The target is a protein-tyrosine-phosphatase from Brevibacterium: MKPFRIAFVCTGNICRSAMAEMMLKHELAGLGRTDIEVESFGISDEEVGNPIDYRARAELEKNEVPVTEHSPRQLRAEHLADIDLAIAMTSRHVAGIRRLEKQAGGHVPTVRMLHQFDEGANPNEDPETAAVADVADPWYGTADDFITTYRELADAQPGIITAVDAIRDN

The starting design is a 73-residue minibinder: MTPRQLGDAMVEHINANESMAPKPRRRLMQMVNRAMHADDEAELQAIRRELERDYGAIFDDDGNFRFRPGYRR

Backbone model:
């Protein structure tokens, strides 16, 4: 069976998407799920070569989420073939994914925004019309902003897993 | 001086200099992140040399530092 592939997408791939990747991997491991693979990307290459943000690492460690080796990387058109569900942190990230889809000319992932997976939200809407909030960039903030980011990402995890099960329609 | 002490000192400098332009601020914060992940003395000294070379940091004998006036053009 081919695993379902999720990619989280933010700007630099050292805060929001890196945290989301590690958090969902940890959740799936706790559930014994081996049928879902998780990765993350940035729309920009501005942090390539740098480690995960130290404040993101600290928040993950505080919540006992393993911080694995992470190399930030820019999302490119050739990556789209290997993604089933792309989860964007903001509407600008959605737009970035759409521009890459035009370049790819082939397979395109299902694209959603993170908050579409919150309890009570509709995960089946197009992200451009879903009217959900962005996940704010904590990079410009303090440790409190990373706590907020962690909470937002954690709250969406059950909805993400449910949506994957629904999409697979086994 | 430990990697965390260097990183903390850099954040303190950035916060005290509220007029710093966005691009230099982002660059310094990237260096904070590198310092917070430094695993050995060689990495720490590379960061220190970069601070001296590119940002005009001056380190005293106790490991404290300051930036030369005007480096933040």
């Amino acid at each position: 069976m081919k695993p379902f592939r999720i990619a989280f997408v933010c700007t630099g791939n050292i805060c929001r998407s890196a945290m989301a990747e590690m958090m969902l991997k940890h959740e799936l491991a706790g559930l014994g799920r081996t049928d879902i693979e998780v990765e993350s990307f940035g729309i920009s290459d501005e942090e390539v070569g740098n480690p995960i943000d130290y404040r993101a690492r600290a928040e993950l460690e505080k919540n006992e989420v393993p911080v694995t080796e992470h190399s930030p990387r820019q999302l490119r058109a050739e990556h789209l073939a290997d993604i089933d569900l792309a989860i964007a942190m903001t509407s600008r990230h959605v737009a970035g994914i759409r521009r890459l889809e035009k370049q790819a000319g082939g397979h395109v992932p299902t694209v959603r925004m993170l908050h579409q997976f919150d309890e009570g939200a509709n995960p089946n809407e197009d992200p451009e019309t879903a009217a959900v909030a962005d996940v704010a960039d904590p990079w410009y903030g303090t440790a409190d902003d990373f706590i907020t980011t962690y909470r937002e990402l954690a709250d969406a995890q059950p909805g993400i897993i449910t949506a994957v099960d629904a999409i697979r329609d086994n | 001086m430990t990697p965390r002490q260097l990183g903390d000192a850099m954040v303190e400098h950035i916060n005290a200099n509220e007029s710093m332009a966005p691009k230099p601020r982002r660059r310094l914060m990237q260096m904070v992140n590198r310092a917070m992940h430094a695993d050995d003395e060689a990495e720490l000294q590379a960061i220190r040399r970069e601070l001296e070379r590119d940002y005009g940091a001056i380190f005293d004998d106790d490991g404290n530092f300051r930036f030369r006036p005007g480096y933040r053009r």

The site on the target comprises an acidic pair, E46 and E47, a loop running from N50 to D53, the helix that follows it from Y54 to A58, and a patch formed by W139, Y140 and G141. The starting binder meets it with helix 2. Binder R26 and M29 lie against target W139, binder R26 and Q30 engage the acidic pair, and binder V32, N33, M36 and H37 gather around target Y54.

All structures and outcomes are computed rather than measured, each effect coming from a comparison of predicted interfaces. Every step mutates the best design so far, called the working design, and is judged against it.

The first step makes N33D, and the predicted consequence for complex formation is a large loss. Binder N33 hydrogen-bonds to the backbone of target P51, I52 and Y54 and rests against D53 and Y54, whereas the aspartate variant cannot be placed reliably. Aspartate cannot donate hydrogen bonds as the amide does, and it brings negative charge beside target D53; either could be responsible. N33 is retained.

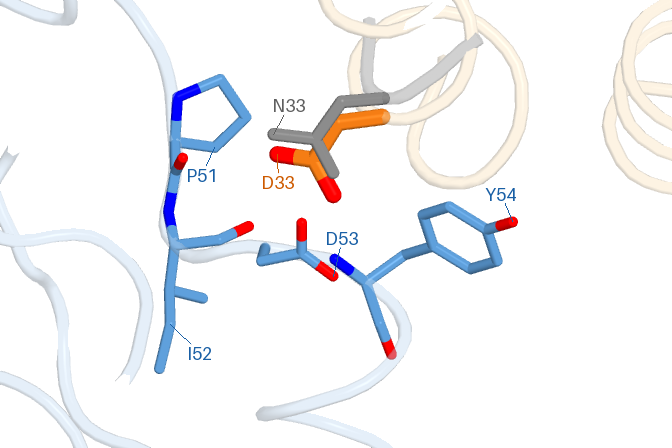
N33D laid onto the earlier design's pose, with the old side chain gray, the new one orange, and target P51, I52, D53 and Y54 blue. The close-ups each come from a single predicted structure, whose polar contacts are dashed; some don't hold up in repeat predictions, and the text doesn't count them.

The modelled interaction between the target and the M36F variant suffers. Both side chains lie against target Y54, but with phenylalanine, target R57 loses its hydrogen bonds to the binder's residue 36 backbone and to binder H37. The rigid ring may fit less easily than flexible methionine, and the mutation is dropped.

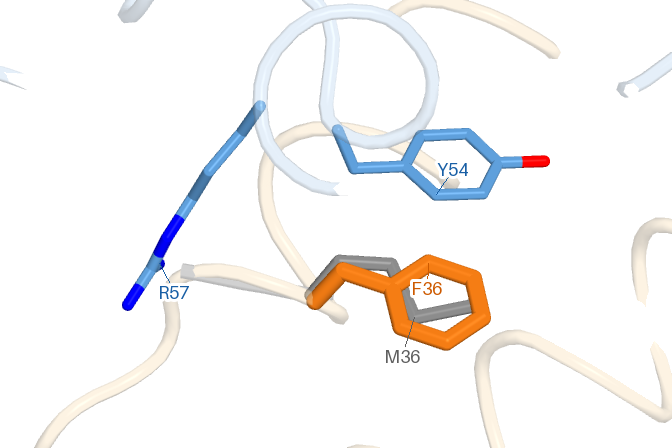
M36F with target Y54 and R57.

The H37N change seems to do little to predicted binding. Asparagine preserves the histidine's hydrogen bonds to target R57 and the I52 backbone, as well as its contact with P51, while giving up packing against Y54 and R57. This suggests that the extra packing of the ring contributes little. The working design keeps H37.

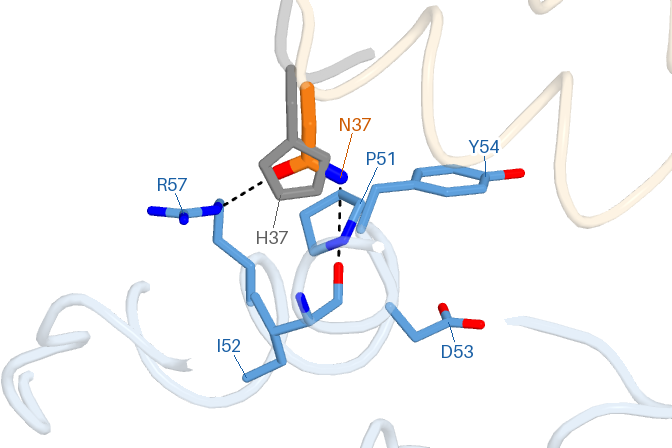
H37N with target P51, I52, D53, Y54 and R57.

With P24D, predicted binding improves. Neither residue makes a lasting contact with the target, so the contacts do not explain the gain. The position lies in binder helix 2, shortly before R26, and replacing proline may favor the local helical geometry. D24 is carried forward.

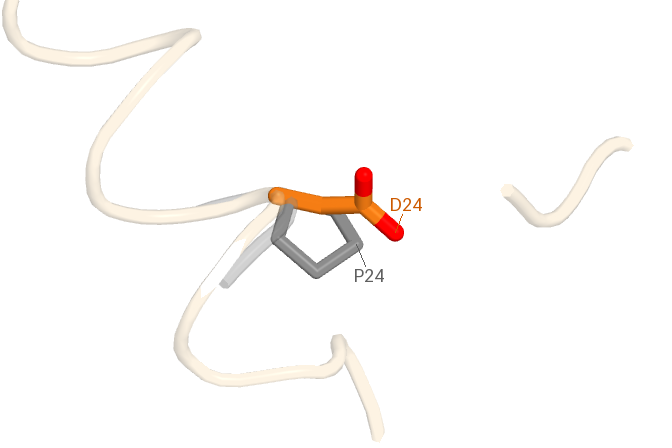
P24D, with no target residue close enough to be drawn.

The next step, D39G, gives essentially no computed change from the working design. This binder loop position has no persistent contact with the target as either aspartate or glycine, which is consistent with its tolerance. The mutation is not adopted.

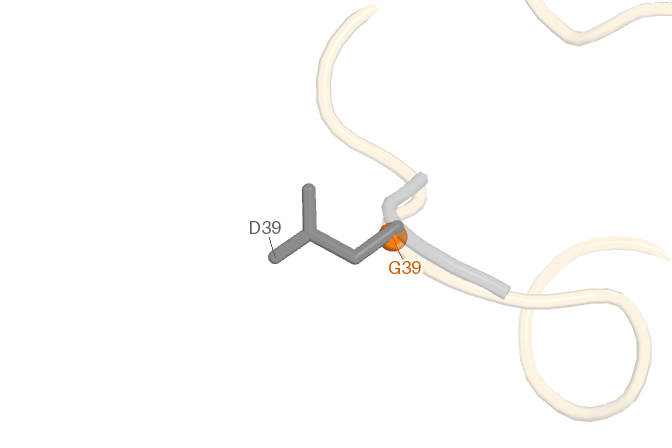
D39G, with no target residue near enough to appear.

Made together, R25F and R34S are predicted to be strongly unfavorable. Binder R25 only grazes target W139 and Y140, and phenylalanine settles against both. Binder R34 brushes target N50, a contact that serine does not maintain. The added aromatic packing is therefore not enough to carry the pair, although the loss cannot be assigned to either mutation alone. Both arginines stay.

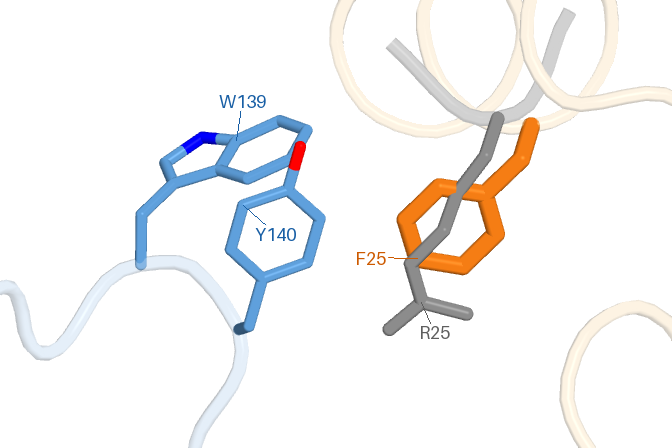
R25F with target W139 and Y140.

For M36A, the computed consequence for complex formation is a gain. Alanine still touches target Y54, and binder helix 1 acquires new contacts: the backbones of G7 and D8 hydrogen-bond to target Y54, and binder R4 meets target A58. In exchange, binder V32 and N33 stop packing against that tyrosine, and binder Q30 loses its hydrogen bond to target E47. The shorter side chain plausibly lets the tyrosine settle closer to helix 1. A36 joins D24 in the working design.

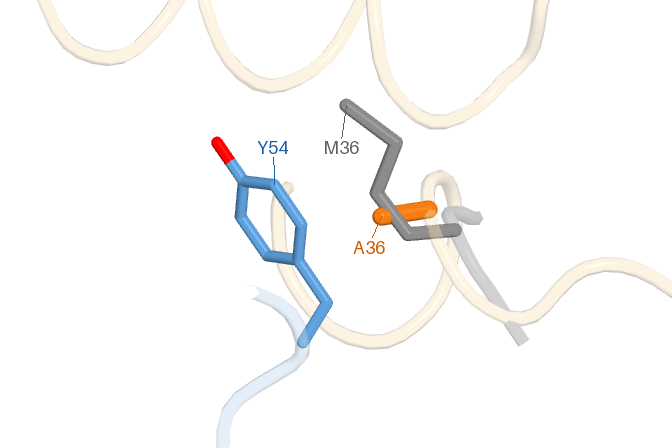
M36A with target Y54.

The predicted interaction between the target and the double variant G7I, R26N suffers severely. Beforehand, the backbone of binder G7 hydrogen-bonds to target Y54, while binder R26 forms a salt bridge with target E46 and lies along W139. Afterward, no dependable arrangement of the complex emerges. Isoleucine could crowd the tyrosine, and asparagine lacks the reach and charge of arginine, but this step does not separate the two effects. Neither mutation is kept.

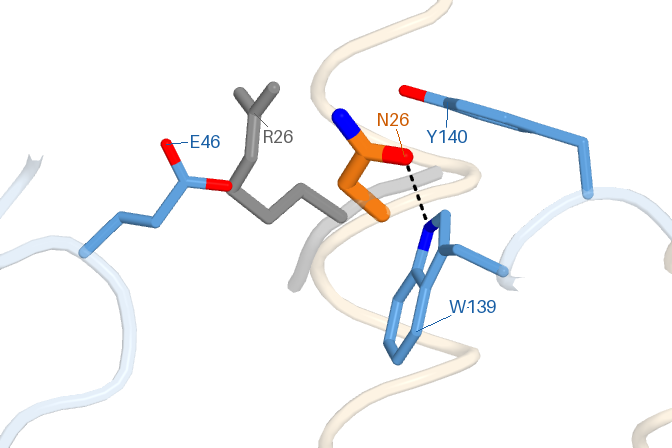
R26N with target E46, W139 and Y140.

The A36K change seems to hurt modelled binding. Lysine, like alanine, contacts target Y54, but the surrounding interface reverts: binder Q30, V32 and N33 recover their earlier contacts, and binder R4, G7 and D8 lose their new ones. In this background, a long side chain at position 36 appears to keep the tyrosine from helix 1. The working design is unchanged.

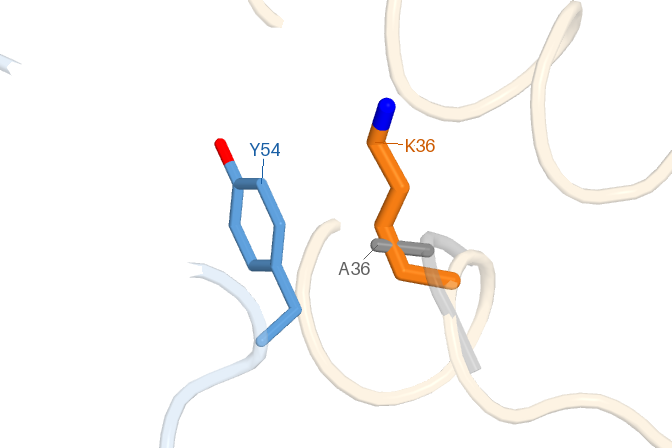
A36K with target Y54.

With N33H, predicted binding weakens sharply. The hydrogen bonds from binder N33 to the backbone of target P51, I52 and Y54 give way to a complex too uncertain to interpret. Histidine can both donate and accept hydrogen bonds, but it is larger and presents them differently. Together with N33D, this suggests that the target loop needs both the size and the bonding pattern of asparagine, which is retained.

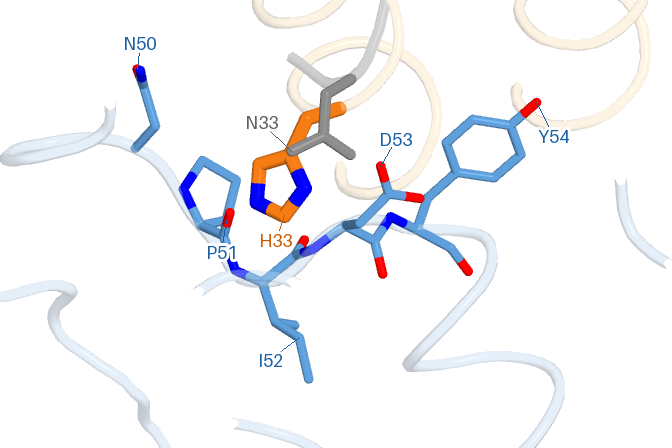
N33H laid onto the earlier design's pose, with target N50 through Y54.

The R26Y step registers as a computed regression from the working design. Tyrosine preserves the packing against target E46 and W139, adds contact with E47, and hydrogen-bonds to E47 and the E46 backbone. However, the salt bridge to target E46 disappears, as does the packing of binder Q30 against target E47. Neutral hydrogen bonds apparently do not replace a positive charge beside this acidic pair, and R26 stays.

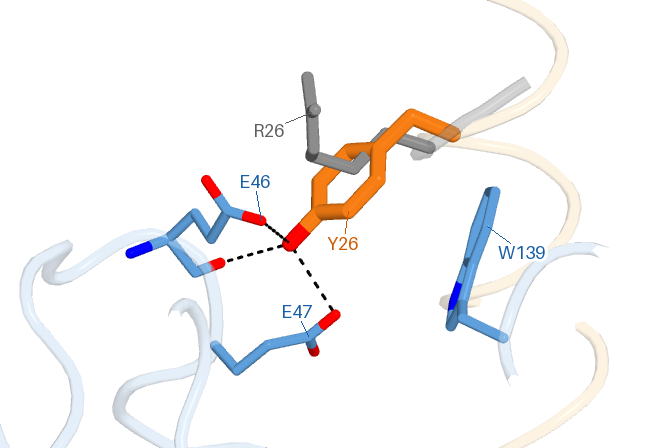
R26Y with target E46, E47 and W139.

N15Y is predicted to be highly unfavorable. Binder N15, in helix 1, hydrogen-bonds to the backbone of target G141, and the tyrosine variant yields no trustworthy placement on the target. So close an approach to the target's main chain probably leaves too little room for an aromatic ring. The mutation is discarded.

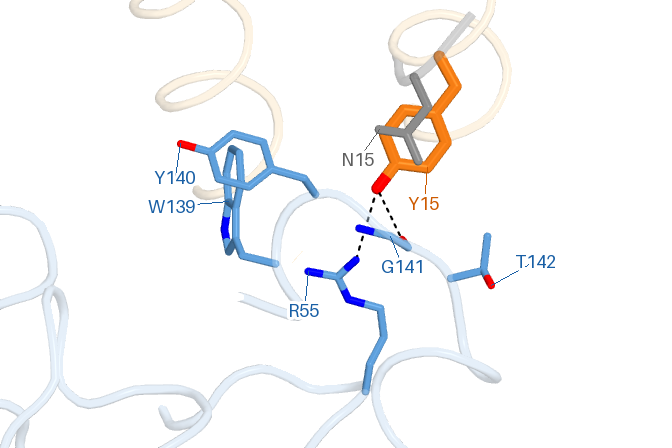
N15Y with target R55, W139, Y140, G141 and T142.

For V11L, the expected consequence for complex formation is a large loss. Binder V11, also in helix 1, rests against target Y54, whereas leucine meets target R55 instead. Binder V32 regains contact with the tyrosine, but binder G7 and D8 lose their hydrogen bonds to it, and binder R4 leaves target A58. One extra carbon seems enough to disturb the seating of helix 1, and V11 is kept.

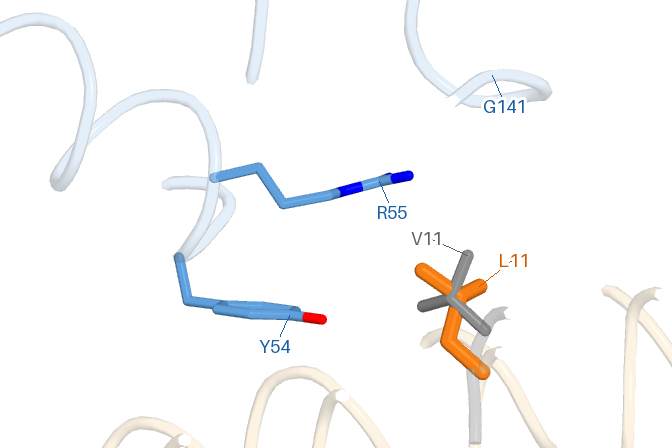
V11L with target Y54, R55 and G141.

The modelled interaction between the target and the V11F variant suffers heavily. Phenylalanine likewise trades target Y54 for R55, with the same losses at binder R4, G7 and D8 and the same recovery at V32. That an aliphatic and an aromatic replacement behave alike points to excess size as the likely cause. Valine again remains.

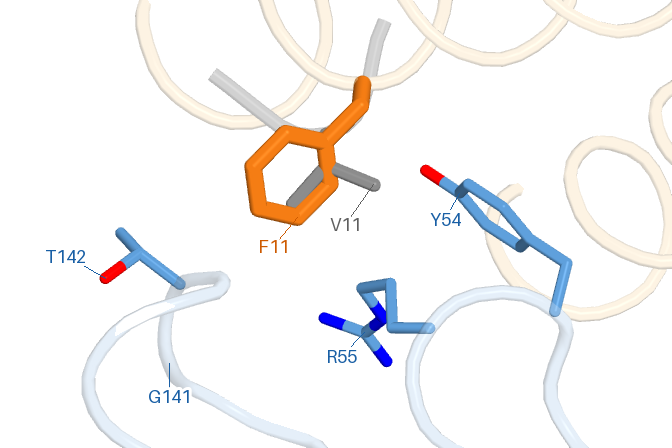
V11F with target Y54, R55, G141 and T142.

The A38R change seems to help predicted binding. Neither residue at this helix 2 position holds a contact with the target, and the differences appear elsewhere. Binder N15 gains packing against target Y140, and binder Q30 and R34 gain hydrogen bonds to target E47 and N50, respectively. Meanwhile, binder R4 leaves target A58, and binder R25 loses a hydrogen bond to the backbone of target Y140. The benefit is presumably indirect, perhaps arising from a small shift of the helix or from added positive charge. R38 is carried forward.

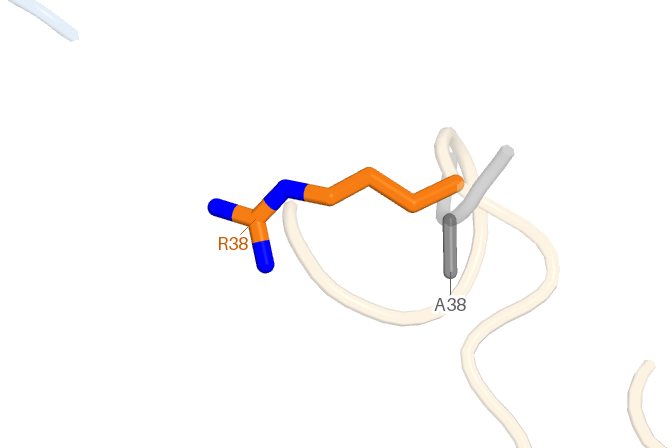
A38R, with no target residue close enough to be shown.

With G7A and A36M together, computed binding improves. Binder G7 by now only skims target Y54, whereas A7 packs against it and hydrogen-bonds to it through the backbone. Binder residue 36 touches the same tyrosine before and after. Binder R26 loses its packing against target E46, and binder H37 loses its hydrogen bond to the target I52 backbone and its contact with Y54. Since alanine earlier outperforms methionine at position 36, the preference there appears to depend on the rest of the binder, but neither mutation can be credited alone. Both are kept.

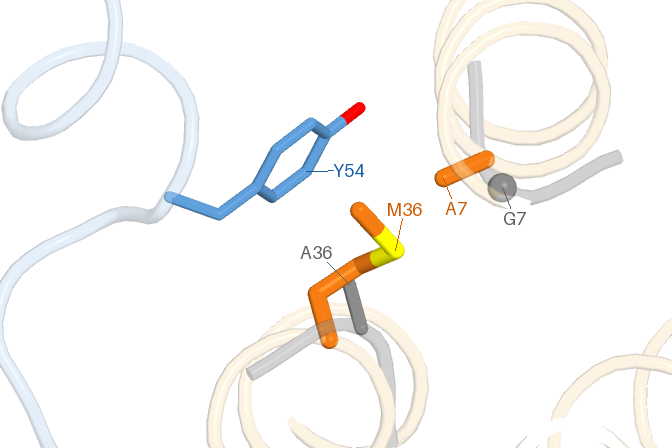
G7A and A36M with target Y54.

The resulting design is the best overall, with a confidently modelled interface and far better predicted binding than the start. It carries G7A, P24D and A38R, position 36 having returned to methionine.

Its sequence is: MTPRQLADAMVEHINANESMAPKDRRRLMQMVNRAMHRDDEAELQAIRRELERDYGAIFDDDGNFRFRPGYRR

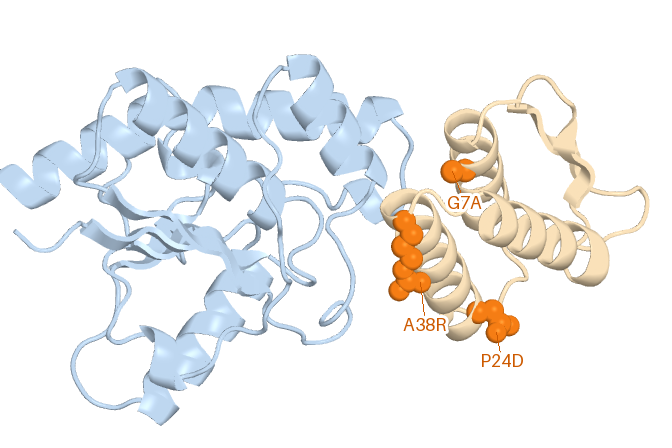
The whole final complex, with the target pale blue, the binder pale orange and the side chains that differ from the start as orange spheres.

Taken together, the predictions favor a binder that encloses target Y54 between two helices, using R4, A7, D8 and V11 from helix 1 and M36 from helix 2. Space there appears limited. Binder position 11 favors valine over leucine or phenylalanine, and position 7 accommodates glycine or alanine, with isoleucine seen only in a strongly unfavorable pair. Position 36 does well as alanine alongside G7 or as methionine alongside A7, and less well as phenylalanine or lysine.

Against the target's exposed backbone, the predictions favor compact amides. Binder N33, on the target's P51 to Y54 segment, tolerates neither aspartate nor histidine, and binder N15, beside target Y140 and G141, does not tolerate tyrosine. At target E46 and E47 they favor a long, positive side chain, supplied by binder R26 and accompanied by hydrogen bonds from binder Q30. Binder R25, R26 and M29 cover target W139, and binder R34 reaches target N50; exchanging R25 and R34 together for phenylalanine and serine is best avoided.

Binder position 37 accepts histidine or asparagine, and away from direct contact, aspartate at 24 and arginine at 38 are favored. Above all, the predictions disfavor adding bulk at close-fitting positions and giving up the positive charge that faces the target's acidic pair.